# Mutating a minibinder against a HigA2-like helix-turn-helix protein

A glutamate projected from a loop between two helices of the target, a HigA2-like helix-turn-helix domain-containing protein from Halomonadaceae. In the starting complex, two tyrosines and a leucine of a 90-residue, three-helix minibinder gathered around it. All structures and binding outcomes described here were computed from models, and none was measured.

Target sequence: MAPDLDVRELEKRSRLMRVVTRRIALSELGNREIAQRAGIPPQRLSDLLAGKIEQFSVDELQALRDCVEEDSSTPP

Starting binder sequence: SDKELRKELREVLAEVKEKIKNYTVPYLEKLLKSGQKKLKNVLAVAKEYKADPEKYLKADIEMVKNQVAIQKTYIGAVEARIAELKAAAQ

Predicted complex (target, then binder):
Amino acid sequence: MAPDLDVRELEKRSRLMRVVTRRIALSELGNREIAQRAGIPPQRLSDLLAGKIEQFSVDELQALRDCVEEDSSTPP
Amino acid sequence: SDKELRKELREVLAEVKEKIKNYTVPYLEKLLKSGQKKLKNVLAVAKEYKADPEKYLKADIEMVKNQVAIQKTYIGAVEARIAELKAAAQ
């Protein structure tokens, strides 16, 4: 689907994907709540968590990284 | 690599332990339930990939394996802390 993707682009996506998926796994919010806060459909978050690297741009992954990072909360 | 994954899991364990050290048992139980749901979801993806691996990108399969390991580590840390707090209350 993206036959001319640059190796450097794919490596950057891979590093960002690892950061984002790790933050989602460690988040105190559930996946449904994370998708809602990120403004993406639940299916798109599911595709992210399945590691479908070719479906996500660097810009989108950076936005997701920042969104999840800011979701840390203090417990009651 | 396997060595890099083991290092990452140790870092995750340390990070989670520090984050949850002052959490109450009821809140920890909420986190455990949420984490178990996340683990169930990623295990379903891992099962599908394992059943038909030629259908998926190798990078996708590796990412999901790493996510399973991280989620199990998170859950284990939360479970261990709950057990510590319940034992100390006796």
């Amino acid at each position: 689907m993206a036959p001319d993707l640059d190796v450097r682009e794919l490596e950057k996506r891979s590093r960002l994907m690892r950061v984002v998926t790790r933050r989602i796994a460690l988040s105190e919010l559930g996946n449904r709540e994370i998708a809602q806060r990120a403004g993406i459909p639940p299916q798109r978050l599911s595709d992210l968590l399945a590691g479908k690297i070719e479906q996500f741009s660097v810009d989108e992954l950076q936005a997701l990284r920042d969104c999840v990072e800011e979701d840390s909360s203090t417990p009651p | 690599s396997d060595k890099e994954l083991r290092k990452e899991l140790r870092e995750v364990l340390a990070e989670v332990k520090e984050k949850i050290k002052n959490y109450t048992v009821p809140y920890l139980e909420k986190l455990l339930k949420s984490g178990q749901k996340k683990l169930k979801n990623v295990l379903a993806v891992a099962k599908e990939y394992k059943a038909d691996p030629e259908k998926y990108l190798k990078a996708d399969i590796e990412m999901v394996k790493n996510q399973v390991a991280i989620q199990k580590t998170y859950i284990g840390a939360v479970e261990a802390r709950i057990a510590e707090l319940k034992a100390a209350a006796q």

Each mutant was made from, and compared with, the best design up to that point, called the working design.

## K38S

In simulations of the complex, the K38S mutant was predicted to bind far less favorably than the working design. K38, on binder helix 2, had hydrogen-bonded to the backbone of target I24, S27 and L29, where a helix runs out into a loop, and had rested against G30 and N31. With serine, the binder could not be placed reliably, probably because so short a side chain cannot bridge those backbone groups.

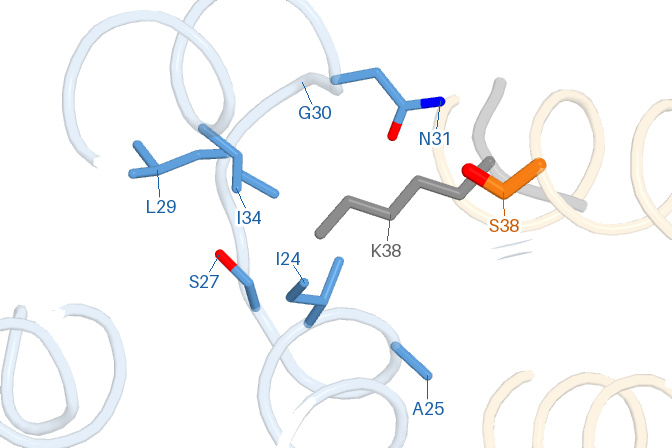
K38S beside target I24, S27 and L29, with the old side chain gray, the new one orange and target residues blue. Dashes in these pictures mark polar contacts in a single prediction; the text follows the consensus of the predictions, so the two can differ.

## K38N

Taken alone, K38N was predicted to bind much less tightly than the working design, and its position on the target was uncertain. Asparagine can donate hydrogen bonds, but it presumably lacked the reach and positive charge with which lysine engaged the target's backbone carbonyls.

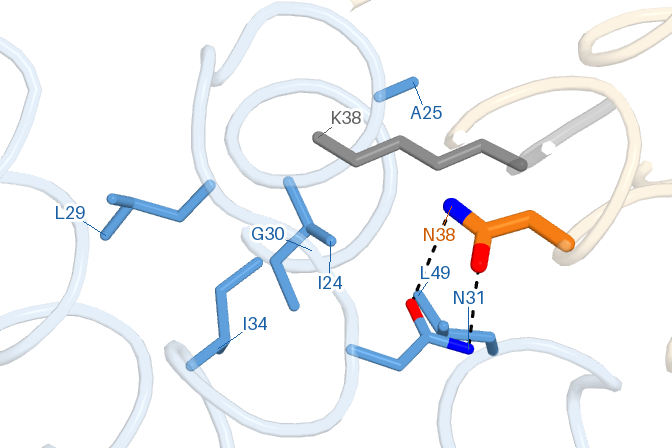
K38N with target I24, L29, G30 and N31.

## E15F

No effect on affinity was expected from E15F, and it was not kept. On binder helix 1, a salt bridge to target R22 gave way to nonpolar contact with target L26. Elsewhere, binder K19 paired with target E28 and binder I70 met target R22, so gains may have offset the loss.

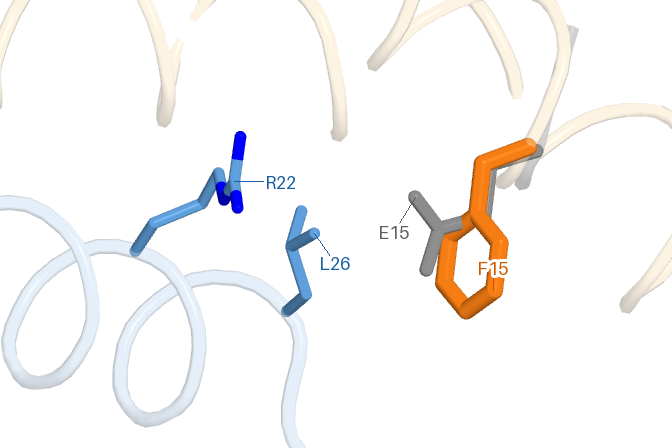
E15F with target R22 and L26.

## K38M

The modelled K38M complex was far less favorable than that of the working design, and no dependable binding arrangement emerged. Methionine approaches lysine in length but cannot donate hydrogen bonds to target I24, S27 and L29, which suggested that shape alone was insufficient.

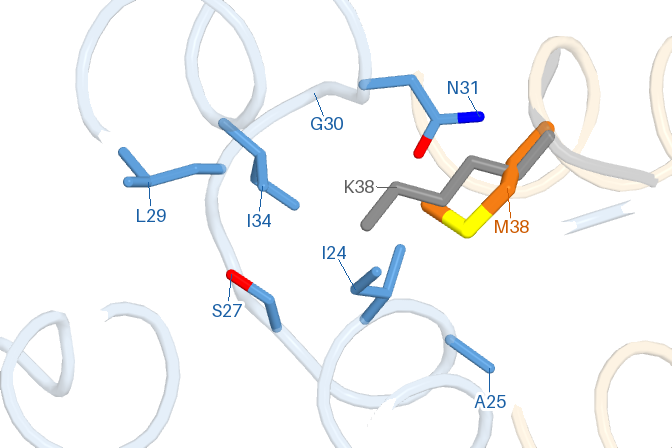
K38M laid onto the earlier design's pose, near target I24, S27 and L29.

## V16I and L31I

Together, V16I and L31I were predicted to loosen binding and were discarded. On binder helix 1, I16 settled against target L26, which valine had only grazed. On helix 2, I31 lay against target E28, as leucine had. These contacts did not explain the decline, and neither mutation could be blamed individually.

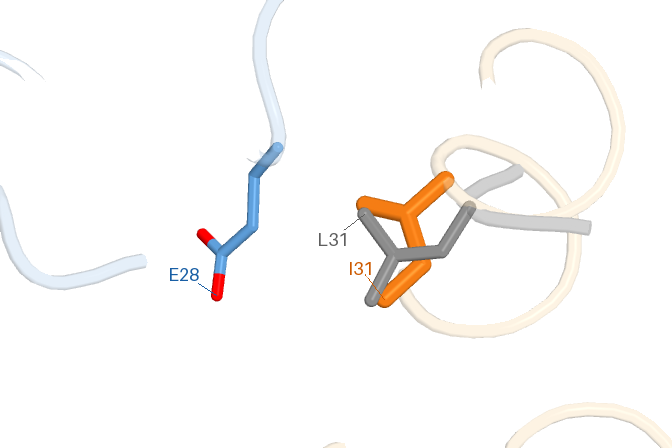
L31I beside target E28.

## E11N

The computed effect of E11N on affinity was negligible, so the working design stood. Both side chains, on binder helix 1, only skimmed target R22, leaving apparently little to lose. In the mutant, binder K37 also came near the like-charged target R32.

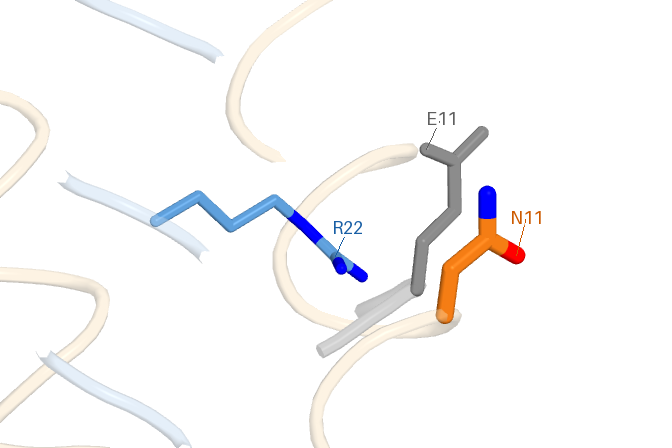
E11N beside target R22.

## V16M and Y23R

The mutant carrying V16M and Y23R was computed to bind far less favorably than the working design. Binder M16 made fuller contact with target L26 than valine had. In the binder loop, R23 formed a salt bridge with target E28, replacing the tyrosine's hydrogen bond and packing. Both new contacts looked reasonable, so the cause of the loss remained unclear.

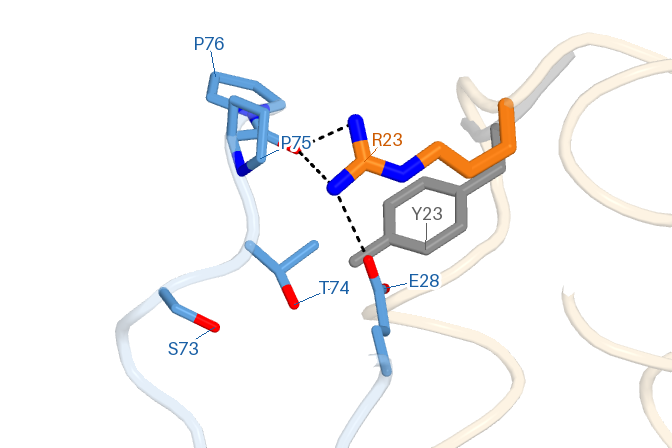
Y23R with target E28, P75 and P76.

## K19R and S34I

As a pair, K19R and S34I were predicted to tighten binding, and this mutant became the working design. K19, on binder helix 1, had scarcely reached target L26 and E28. Arginine hydrogen-bonded to the backbone of the first and formed a salt bridge with the second, as its broad guanidinium group allows. On binder helix 2, I34 only brushed target E28, L29 and G30, like the serine before it. The visible change lay at position 19, but neither mutation was tested alone, so the credit belonged to the pair.

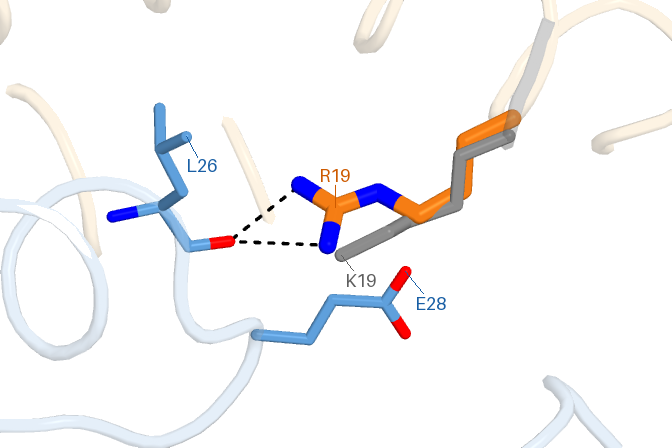
K19R with target L26 and E28.

## K38L

The modelled effect of K38L on affinity was strongly detrimental, and lysine was retained. Leucine offered no hydrogen bond donor to the backbone of target I24, S27 and L29, a likely reason why the binder found no convincing placement.

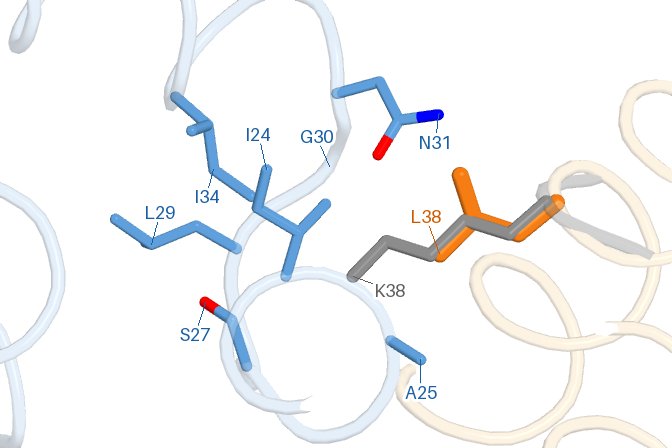
K38L superimposed on the earlier design's pose, with target I24, S27 and L29.

## Y23L and Y27L

In simulations, the mutant with Y23L and Y27L was predicted to bind about as favorably as the working design, and it was not adopted. The tyrosines, in the binder loop and helix 2, had each hydrogen-bonded to target E28 and lain against it, whereas neither leucine held a lasting contact. Such hydrogen bonds may add little when water can serve as an alternative partner.

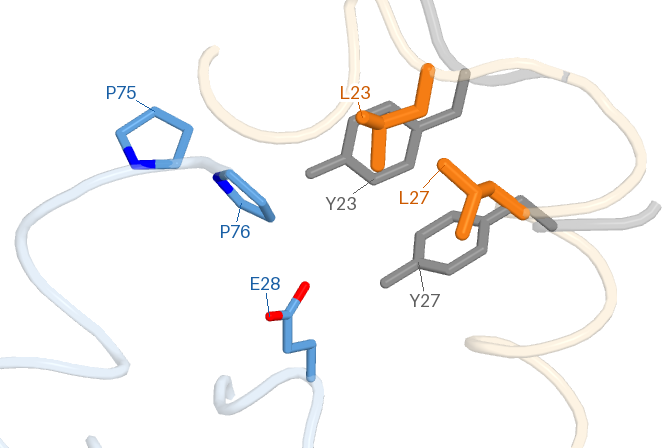
Y23L and Y27L with target E28, P75 and P76.

## K38Q and M63N

Combined, K38Q and M63N were predicted to weaken binding greatly and were rejected. Binder K38 had gripped the target backbone, while M63, on helix 3, had covered target M17 and G51. The mutant could not be positioned with confidence. Losing lysine had been enough to do this before, so the effect of M63N remained unknown.

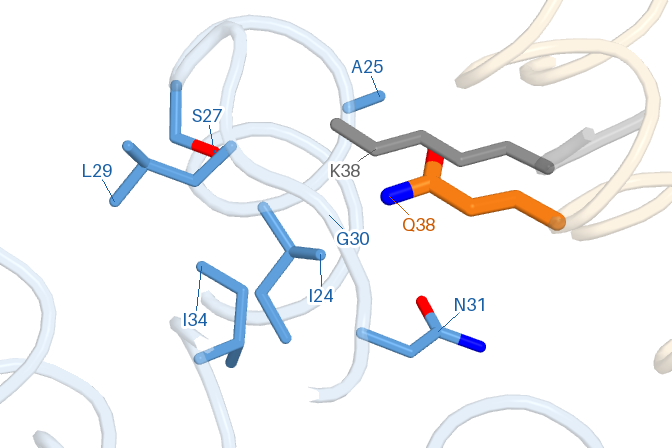
K38Q near target I24, S27 and L29.

## E62D

No change in affinity was expected from E62D, which was set aside. E62, on binder helix 3, had made only glancing contact with target R18. The shorter aspartate made no persistent contact, consistent with a peripheral position.

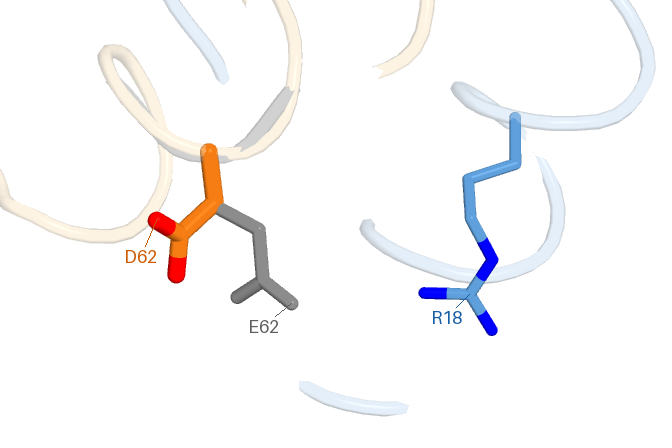
E62D near target R18.

## I34K

The I34K mutant was computed to bind about as well as the working design, so isoleucine stayed. Where binder I34 had brushed the target loop, lysine hydrogen-bonded to the backbone of target E28 and formed a salt bridge with target E33. The cost of ordering and desolvating a flexible, charged side chain may have cancelled these gains.

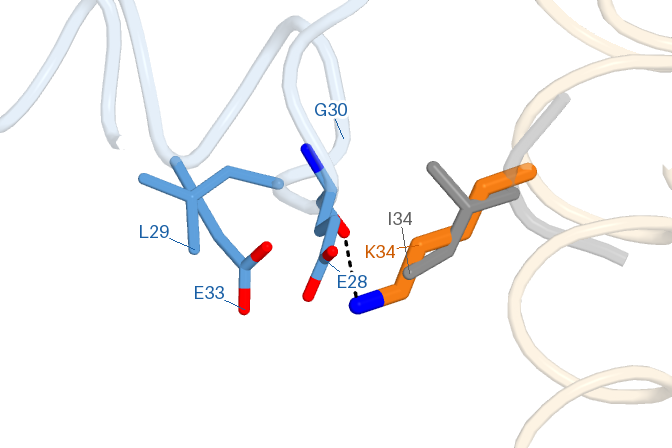
I34K with target E28, L29, G30 and E33.

## Q67I

On its own, Q67I was predicted to tighten binding, and it joined the working design. Both side chains, on binder helix 3, sat against target T21 and L49. Isoleucine probably suited this largely nonpolar patch better than a polar amide did. Binder L57, D60 and M63 also gained contacts with target E54, K52 and I53, respectively.

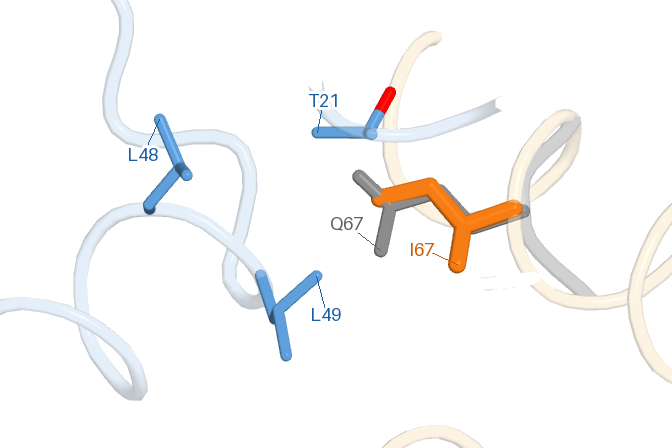
Q67I with target T21, L48 and L49.

## K38Y

The predicted effect of K38Y on affinity was severely detrimental, and the working design was unchanged. No trustworthy arrangement of the complex was found. A rigid, neutral ring with one hydroxyl presumably could not reproduce lysine's bonds to target I24, S27 and L29.

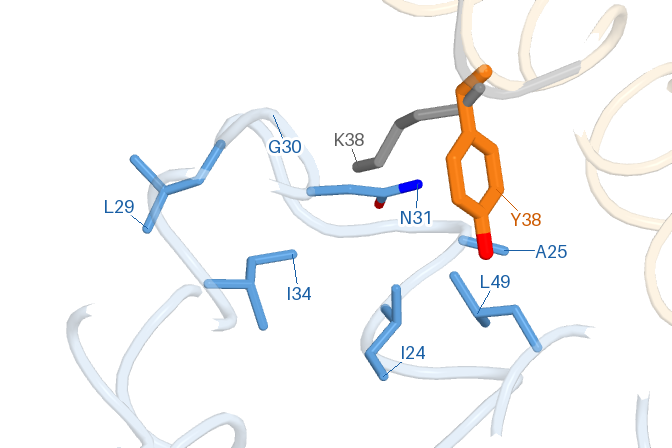
K38Y overlaid on the earlier design's pose, near target I24, L29 and N31.

## K38H

Simulations predicted that K38H would bind far less favorably than the working design. Histidine hydrogen-bonded to target N31 in place of lysine's backbone partners. Binder L57 also lost contact with target E54, and binder D60 with target G51 and K52, suggesting that the disturbance spread to helix 3.

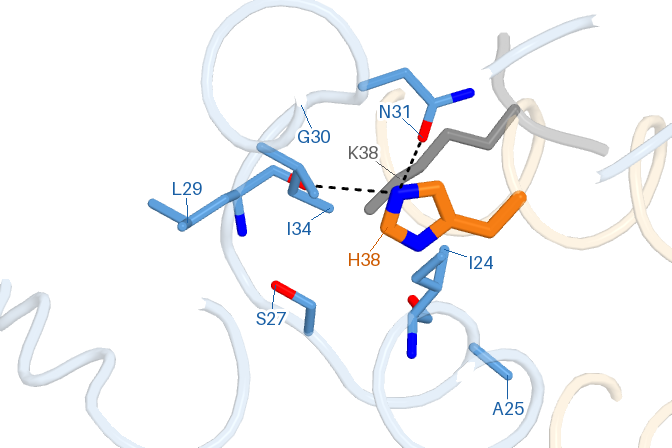
K38H with target I24, S27, L29 and N31.

## N66I

Taken alone, N66I was expected to bind about as tightly as the working design and was not carried forward. On binder helix 3, isoleucine leaned on target R18, which asparagine had hardly touched. Added nonpolar contact beside a charged residue apparently earned little.

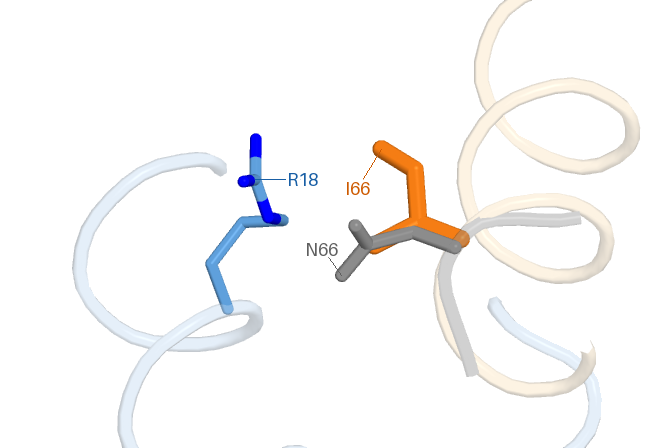
N66I beside target R18.

## Y27K

No effect on affinity was predicted for Y27K, and tyrosine remained. Binder Y27 had hydrogen-bonded to target E28 and rested on target P76, while lysine only grazed the glutamate. As with leucine here, the tyrosine's contacts seemed dispensable.

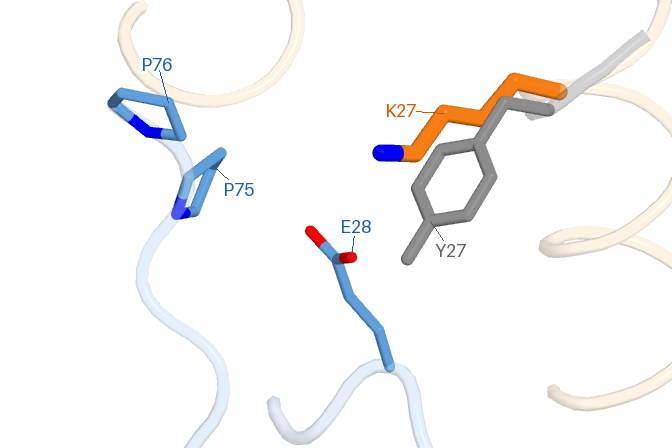
Y27K with target E28, P75 and P76.

## D60S

In simulations, the D60S mutant was predicted to bind more favorably than the working design, which it replaced. D60, on binder helix 3, had contacted target G51 and K52 and hydrogen-bonded to the backbone of I53, but its negative charge lay near target E54. Serine stayed against target G51 and hydrogen-bonded to its backbone. Relief of charge repulsion plausibly outweighed the lost contacts, which included that of binder L57 with target E54.

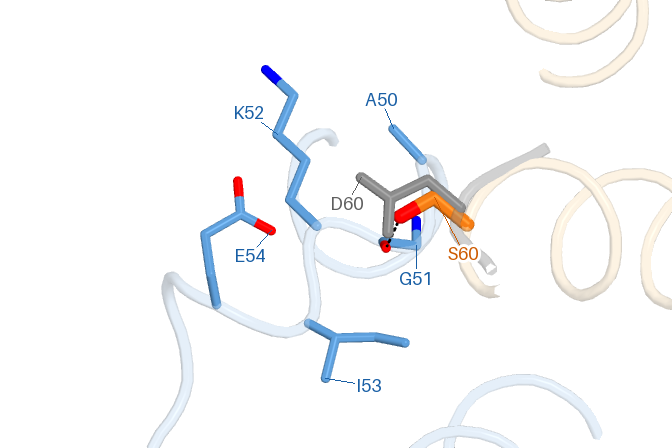
D60S with target G51, K52, I53 and E54.

## K19R, S34I, D60S and Q67I together

The best design carried these four mutations. It was predicted to bind far better than the start, and its interface was modelled with confidence.

Final binder sequence: SDKELRKELREVLAEVKERIKNYTVPYLEKLLKIGQKKLKNVLAVAKEYKADPEKYLKASIEMVKNIVAIQKTYIGAVEARIAELKAAAQ

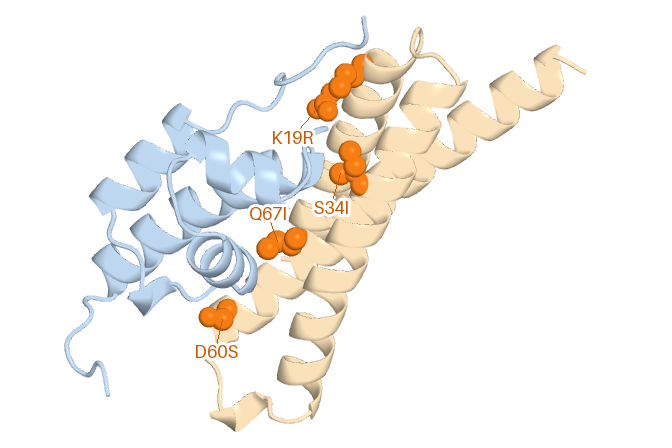
The final complex, with the target pale blue, the binder pale orange and side chains that differ from the start as orange spheres.

## What the target wants from a binder

Above all, the predictions favored lysine at binder position 38, where its long, positively charged side chain appeared to cap a target helix through the backbone of I24, S27 and L29. Every replacement tried, whether small, polar, aliphatic or aromatic, fared far worse.

On binder helix 3, they favored nonpolar isoleucine at 67, against target T21 and L49, and a small, neutral hydrogen-bonding residue at 60, beside target G51. Arginine at binder position 19, reaching target L26 and E28, was favored in company with binder I34. Binder V12, I70 and Y74 around target L26, binder V45, Y49 and V64 around target A50, and binder M63 on target M17 filled out the interface, although none was tested alone.

Binder positions 11, 15, 34, 62 and 66 tolerated the single mutations tried, and the tyrosines at 23 and 27 could both become leucine. Besides replacing K38, the predictions argued against a negative charge near target E54, a polar amide at binder position 67, and the pairs V16I with L31I and V16M with Y23R. An extra salt bridge or hydrogen bond did not by itself guarantee better predicted binding.